# Sequential edits to a minibinder against MurR

The target is the HTH rpiR-type domain of the HTH-type transcriptional regulator MurR from Escherichia coli.

Target sequence: MLYLTKISNAGSEFTENEQKIADFLQANVSELQSVSSRQMAKQLGISQSSIVKFAQKLGAQGFTELRMALIGEYSAS

Starting binder sequence: SNEKEAKAIAKEAMKIMRKAFSKEGIENVKKRLDKGGVKAAKIIMKVVADDQKDDFRKKVKNQLKSKEGAKYLYKAFKKEINQ

Predicted starting complex, target first:
Amino acid sequence: MLYLTKISNAGSEFTENEQKIADFLQANVSELQSVSSRQMAKQLGISQSSIVKFAQKLGAQGFTELRMALIGEYSAS
Amino acid sequence: SNEKEAKAIAKEAMKIMRKAFSKEGIENVKKRLDKGGVKAAKIIMKVVADDQKDDFRKKVKNQLKSKEGAKYLYKAFKKEINQ
Repeated sequence: MLYLTKISNAGSEFTENEQKIADFLQANVSELQSVSSRQMAKQLGISQSSIVKFAQKLGAQGFTELRMALIGEYSAS
Repeated sequence: SNEKEAKAIAKEAMKIMRKAFSKEGIENVKKRLDKGGVKAAKIIMKVVADDQKDDFRKKVKNQLKSKEGAKYLYKAFKKEINQ
């Protein structure tokens, strides 16, 4: 299942911090190969663990896998 | 040598991915590597390294500085992920 579709469909299920992460990923999907979890956490004012937990909520093992998958999904579109 | 260093980096990257990725995630990376060659390998290695300790990130960056280093890393990583 495509992670971009999961993010788009799950909006009402996200906490405030989860929504910040979702919005960032959707707005910046074309640039995800340039954004580490450290940089994203700093920019959003949230913990790296929150980003990991968000990825796990979507079914990824963690953010590295989610980021890799999103890059692949965007490139295929 | 670039080849020896590429083999070491590829083994470490695969160790990281086995802990950080599902089986499906690894298979999807394998497909991207097969389709995209050296260019895909560079993107994959940057993503794998970006959330790691400084020493591994620097090793990957240094290996990718040259066209030859990138080719050796691609070949080594393709071997590791296909095992």

All structures, and all judgments of whether an edit strengthens, weakens or maintains binding, are computed rather than measured.

## Step 1: K11→E/K46→Q/K58→E

Predicted binding is unchanged, so the starting design remains the template, the best design so far. Binder positions 11 and 58 make no stable target contact with either charge. Binder Q46 keeps the lysine's hydrogen bond to the backbone of target Q33, suggesting that a neutral donor suffices for this contact.

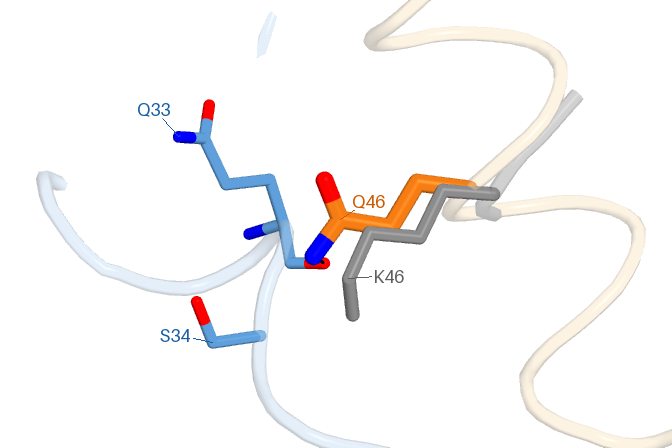
Binder K46→Q beside target Q33 and S34, with the old side chain gray, the new one orange and target residues blue. Dashes in these pictures mark polar contacts in a single prediction; the discussion ignores those that don't recur across predictions.

## Step 2: N2→K/A20→G/K46→E

The predicted effect is probably negative, and the template is kept. Binder position 2 lies outside the interface, and position 20 only grazes it before and after. Binder E46 loses the hydrogen bond to the backbone of target Q33, as expected when a carboxylate replaces a donor. This is a plausible cause, though it is not isolated.

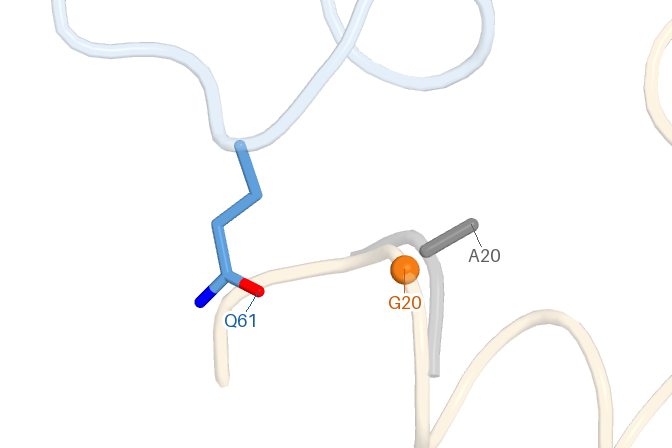
Binder A20→G near target Q61.

## Step 3: F21→T/V29→I

This pair is predicted to be very harmful and is dropped. Binder F21, in a loop, rests against target T64, E65 and M68, whereas the small, polar threonine reaches only E65. Binder I29 in helix 2 retains the valine's contact with target M68. Lost hydrophobic coverage at position 21 may explain the result, although the larger I29 could contribute.

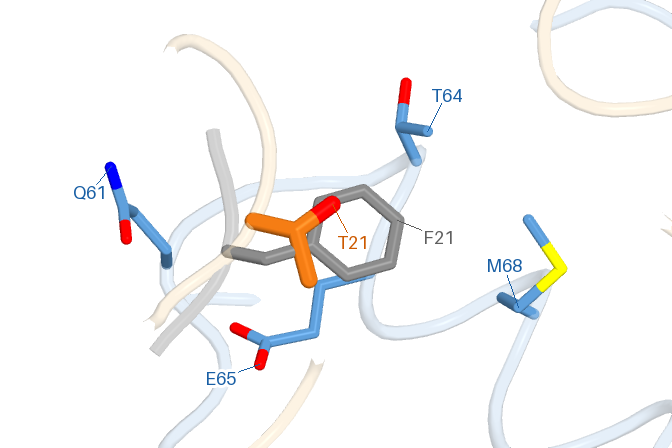
Binder F21→T with target Q61, T64, E65 and M68.

## Step 4: R32→N/D51→S

Predicted binding is reduced, and the template stands. Binder R32 in helix 2 hydrogen-bonds to the backbone of target M68 and lies against G72, but asparagine scarcely reaches either. In the loop after helix 3, binder S51 still touches target T64 but loses the aspartate's hydrogen bonds to it and to S37. Both replacements may be too short.

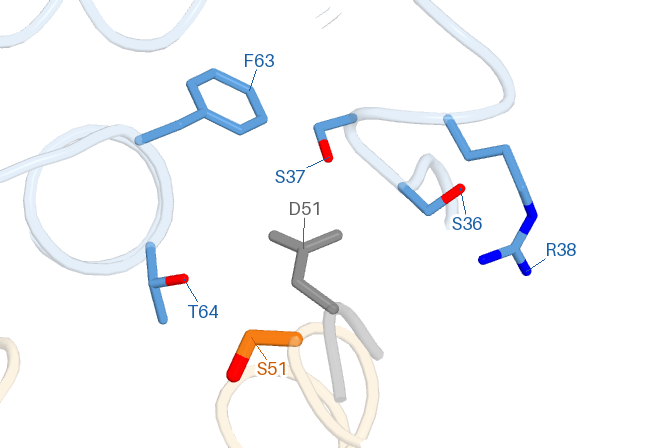
Binder D51→S with target S37, R38 and T64.

## Step 5: R32→H/I44→W

The predicted effect is strongly negative, and neither edit is kept. The variant cannot be placed reliably on the target, so its contacts are unknown. In the template, binder R32 and I44 both engage target M68. A tryptophan on helix 3 might crowd that region, but its effect cannot be separated from the histidine's.

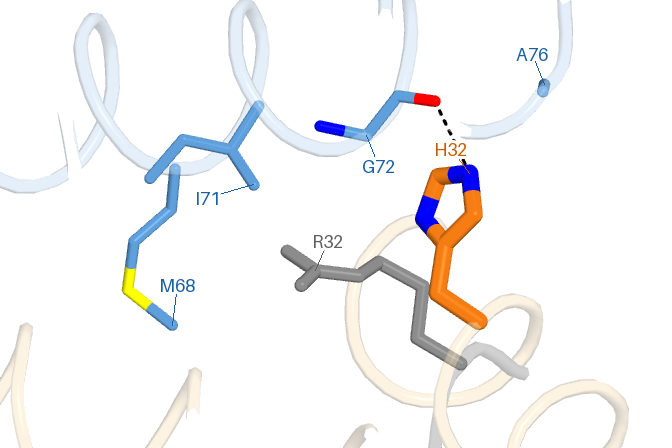
Binder R32→H with target M68, I71 and G72.

## Step 6: F21→L/D50→E

These edits are predicted to be harmless, leaving the template in place. Binder L21 loses target M68 but still covers T64 and E65, so a sizeable aliphatic group appears adequate. Binder E50 in helix 3 gives up the salt bridge to target R67 while staying against it. It also reaches target V35 and hydrogen-bonds to the backbone of S36, which may compensate.

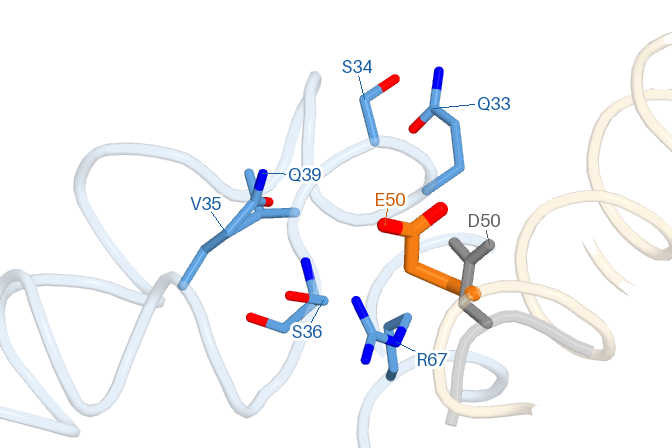
Binder D50→E with target V35, S36 and R67.

## Step 7: R32→W/K46→Q

Predicted binding is essentially unchanged, and the template is retained. Binder W32 trades the arginine's hydrogen bond for packing along target M68, I71, G72 and S75, a largely nonpolar surface suited to an indole ring. Binder Q46 makes no lasting contact here, suggesting that the bond to target Q33 is dispensable.

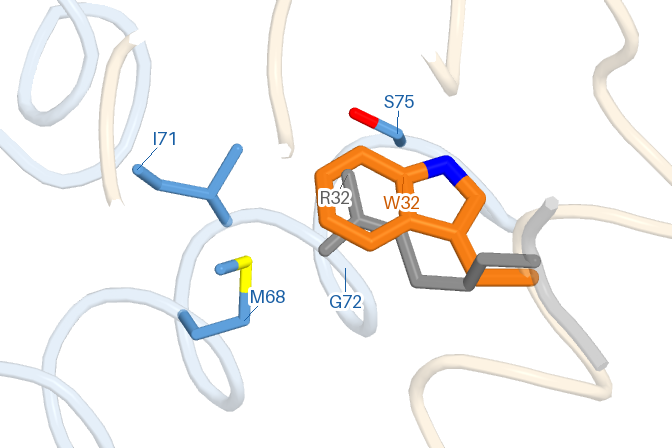
Binder R32→W with target M68, I71, G72 and S75.

## Step 8: I43→W/D50→W

Predicted binding is sharply reduced, and the pair is discarded. Binder W43 extends from target Q33 to M68, I71 and G72. Binder W50 spreads over target Q33 through S36 but cannot form a salt bridge with R67, and binder R32 loses its hydrogen bond. The broader contact does not explain the outcome; two bulky rings on helix 3 may disturb how it sits.

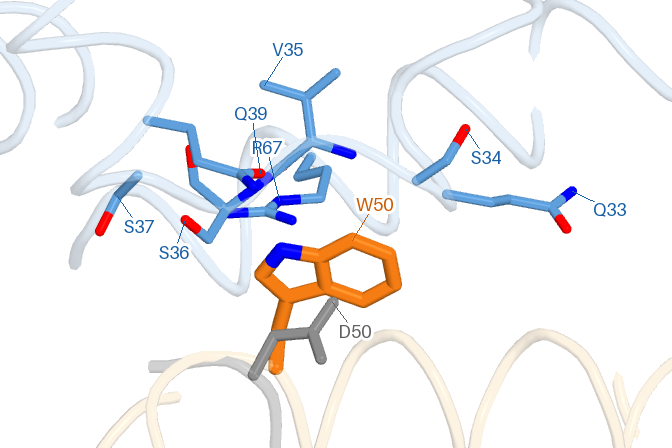
Binder D50→W with target Q33, S34, V35, S36 and R67.

## Step 9: F21→G/R32→M/V47→E

The combination is predicted to be very harmful and is not adopted. No dependable bound structure emerges. Judging from the template, glycine removes the binder's aromatic cover over target T64, E65 and M68, while binder E47 puts a charge where valine meets target R67 and M68. Either could undermine the hydrophobic contact.

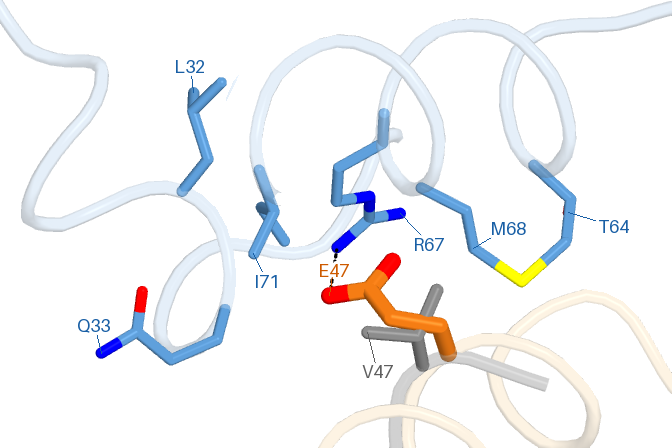
Binder V47→E with target Q33, R67, M68 and I71.

## Step 10: F21→E/I43→M/V47→Y

The predicted effect is strongly negative, so the template stays. The binder's placement is again too uncertain to assign contacts. Binder E21 would bring a negative charge toward target E65, and binder Y47 may be too large for the valine's space, but neither explanation is tested alone.

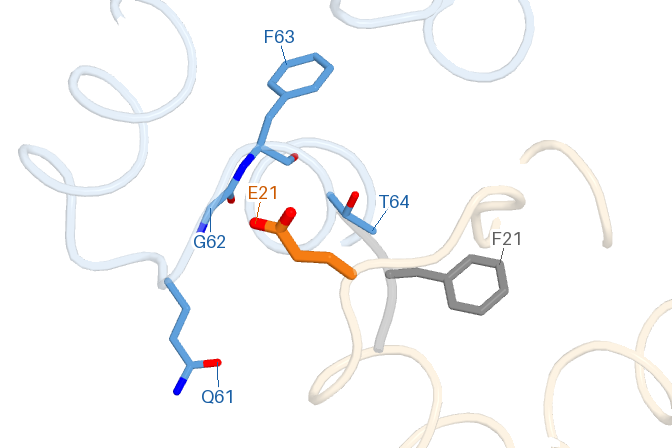
Binder F21→E near target Q61, G62, F63 and T64, with the old binder superimposed on the new pose.

## Step 11: F21→M/R32→M/K46→N

Together these edits are predicted to be harmless, and the template remains as it is. Binder M21 contacts target E65 and M68, binder M32 lies against target M68 and G72, and binder N46 has no steady partner. Flexible, nonpolar methionine seems acceptable at both sites, which points to the edits at 21 and 47 as the likelier problem in step 9.

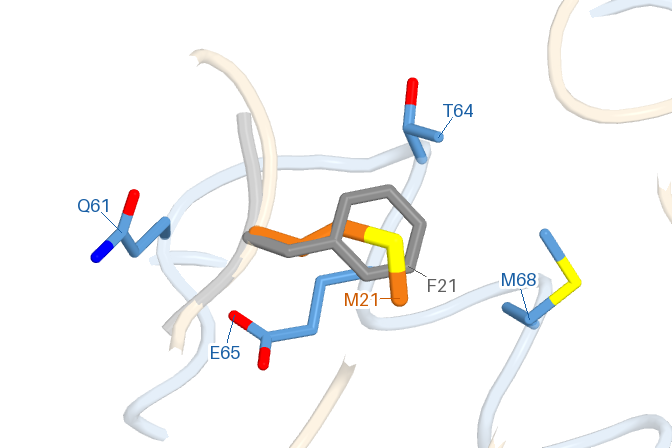
Binder F21→M with target T64, E65 and M68.

## Step 12: A20→R/S22→K

Predicted binding is unchanged, and neither edit is carried forward. Binder R20 remains as peripheral as the alanine. Binder K22 keeps its backbone hydrogen bond to target E65 but loses the one made by the serine hydroxyl. A new bond to the backbone of target G59 and contact with Q61 may offset this.

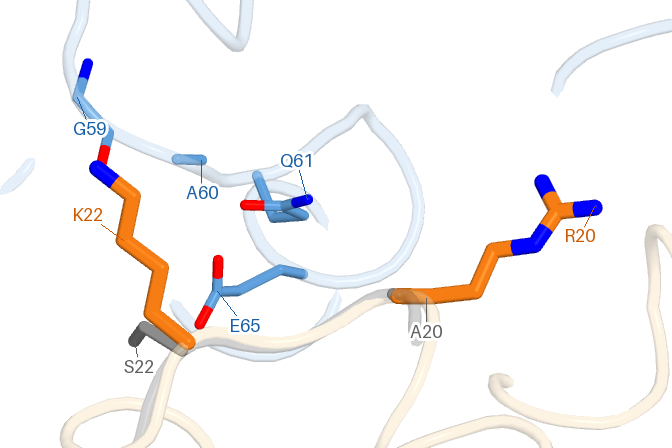
Binder A20→R/S22→K with target G59, Q61 and E65.

## Step 13: A20→G/G25→S

Predicted binding is improved, and this variant becomes the template. Binder G25 in helix 2 hardly reaches target E65, whereas serine sits against it and forms a hydrogen bond, joining binder S22 around the carboxylate. Binder G20 stays marginal and brings no evident benefit in step 2, so S25 is the likelier contributor. The backbone hydrogen bond from binder V47 to target R67 disappears, as in several harmless steps, and seems unnecessary.

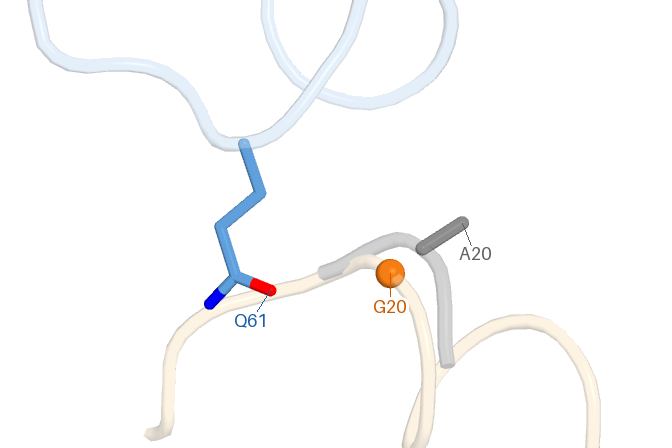
Binder A20→G beside target Q61.

## Step 14: F21→M/I43→T/V47→I

The set is predicted to be very harmful and is rejected. Binder M21 loses target T64, as it does harmlessly in step 11, which directs suspicion to helix 3. There, binder T43 still meets target Q33 but offers less nonpolar surface, and binder I47 exchanges target Q33 for I71 while keeping R67 and M68. Binder R32 and K46 lose their hydrogen bonds to the target backbone, hinting that even modest size changes shift the fit.

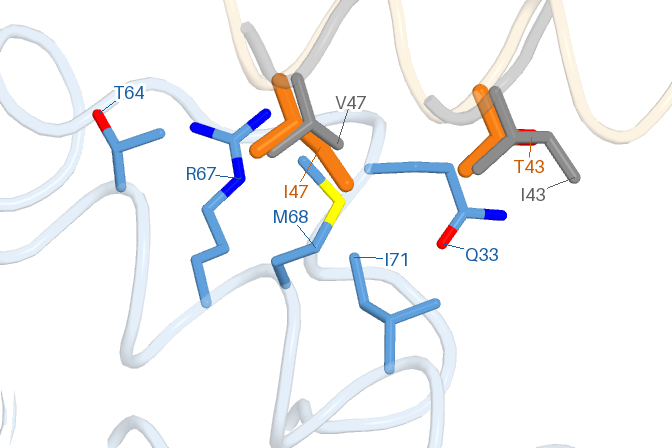
Binder I43→T/V47→I with target Q33, R67, M68 and I71.

## Step 15: V29→T/D51→E/A70→V

The predicted effect is slightly positive, and all three edits enter the template. Binder E51 preserves the aspartate's hydrogen bonds to the side chain and backbone of target S37. Binder T29 only brushes target M68, and binder V70 in helix 5 makes no stable target contact. The contacts offer no clear reason for the small gain.

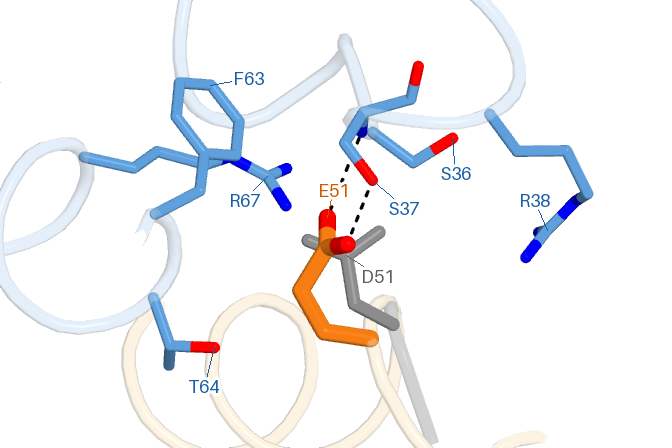
Binder D51→E with target S37, R38, T64 and R67.

## Step 16: A41→P/K46→N/E51→D

Predicted binding is greatly reduced, and the template is kept. Binder D51 still bonds to target S37 and adds a salt bridge to R67. Binder N46 removes a positive charge near target R67 and only skims Q33. Both replacements are tolerated in earlier designs, leaving binder P41 as the main suspect. It does not consistently touch the target, but proline lacks a backbone amide hydrogen and could distort helix 3, which carries much of the interface.

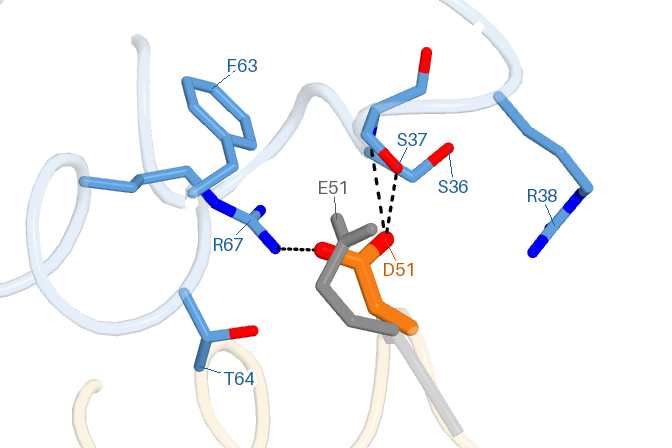
Binder E51→D with target S37, R38, T64 and R67.

## Step 17: R32→M/N82→S

This pair is predicted to be helpful and joins the template. Binder R32 by now contacts only target G72, whereas methionine covers both M68 and G72. Binder T29 also settles against target M68, and binder I43 reaches target I71. Since binder position 82 lies outside the interface, closer nonpolar packing is the likely explanation. Binder M32 gives no net gain in step 11, so its value may depend on the surrounding residues.

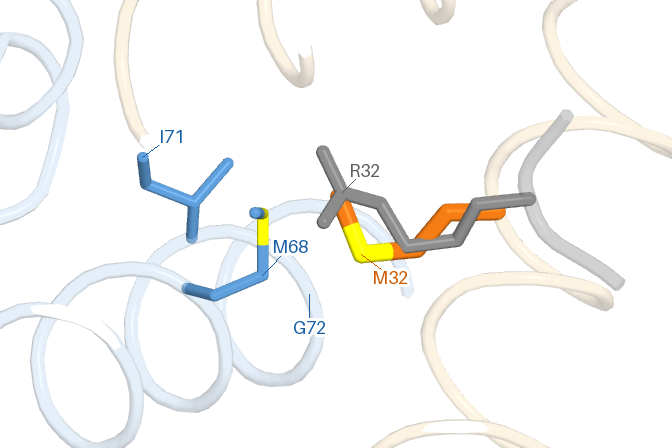
Binder R32→M with target M68, I71 and G72.

## Step 18: T29→I/I43→Y

The predicted effect is strongly negative, and both edits are dropped. Binder I29 still touches target M68, and binder Y43 still touches target Q33 and I71, so the contacts do not account for the loss. Crowding is possible: both side chains grow, and I29 or an aromatic residue at 43 also accompanies the large losses in steps 3 and 8.

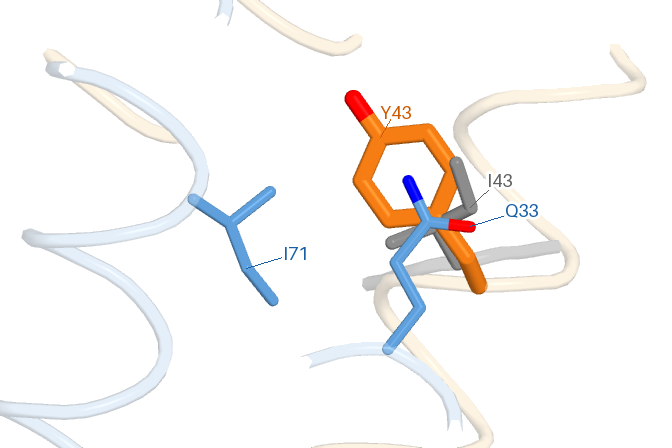
Binder I43→Y with target Q33 and I71.

## Final design: A20→G/G25→S/V29→T/R32→M/D51→E/A70→V/N82→S

The best design is the template from step 17, which also carries the edits of steps 13 and 15. Its predicted binding is greatly improved over the start, and its interface is modelled with confidence.

Final binder sequence: SNEKEAKAIAKEAMKIMRKGFSKESIENTKKMLDKGGVKAAKIIMKVVADEQKDDFRKKVKNQLKSKEGVKYLYKAFKKEISQ

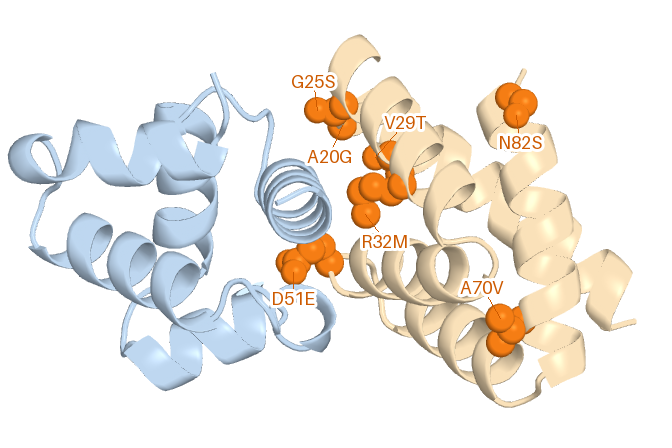
The whole final complex, with the target pale blue, the binder pale orange and side chains that differ from the start as orange spheres.

The predictions favor a binder that surrounds target M68 with closely fitted, mostly nonpolar side chains, here binder F21, T29, M32, I44 and V47, while binder I43 covers target Q33 and I71. Binder position 21 suits a large hydrophobic residue, with leucine and methionine tolerated. Position 32 suits a side chain long enough to reach target M68 and G72, and position 29 a small one such as threonine or valine.

Around this patch, the favored contacts are polar. Binder serines 22 and 25 hydrogen-bond to target E65, an acidic binder residue at 50 lies by target S36 and R67, and another at 51 bonds to target S37. Binder position 46 is comparatively permissive, though glutamate is doubtful there.

Although each is seen only alongside other edits, the predictions argue against small or acidic residues at binder position 21, isoleucine at 29 and proline in helix 3. They also disfavor shortening 32 and 51 together, and favor leaving binder I43, I44 and V47 intact: none of these three is edited alone, but every variant that alters one has much weaker predicted binding, even when it touches more of the target.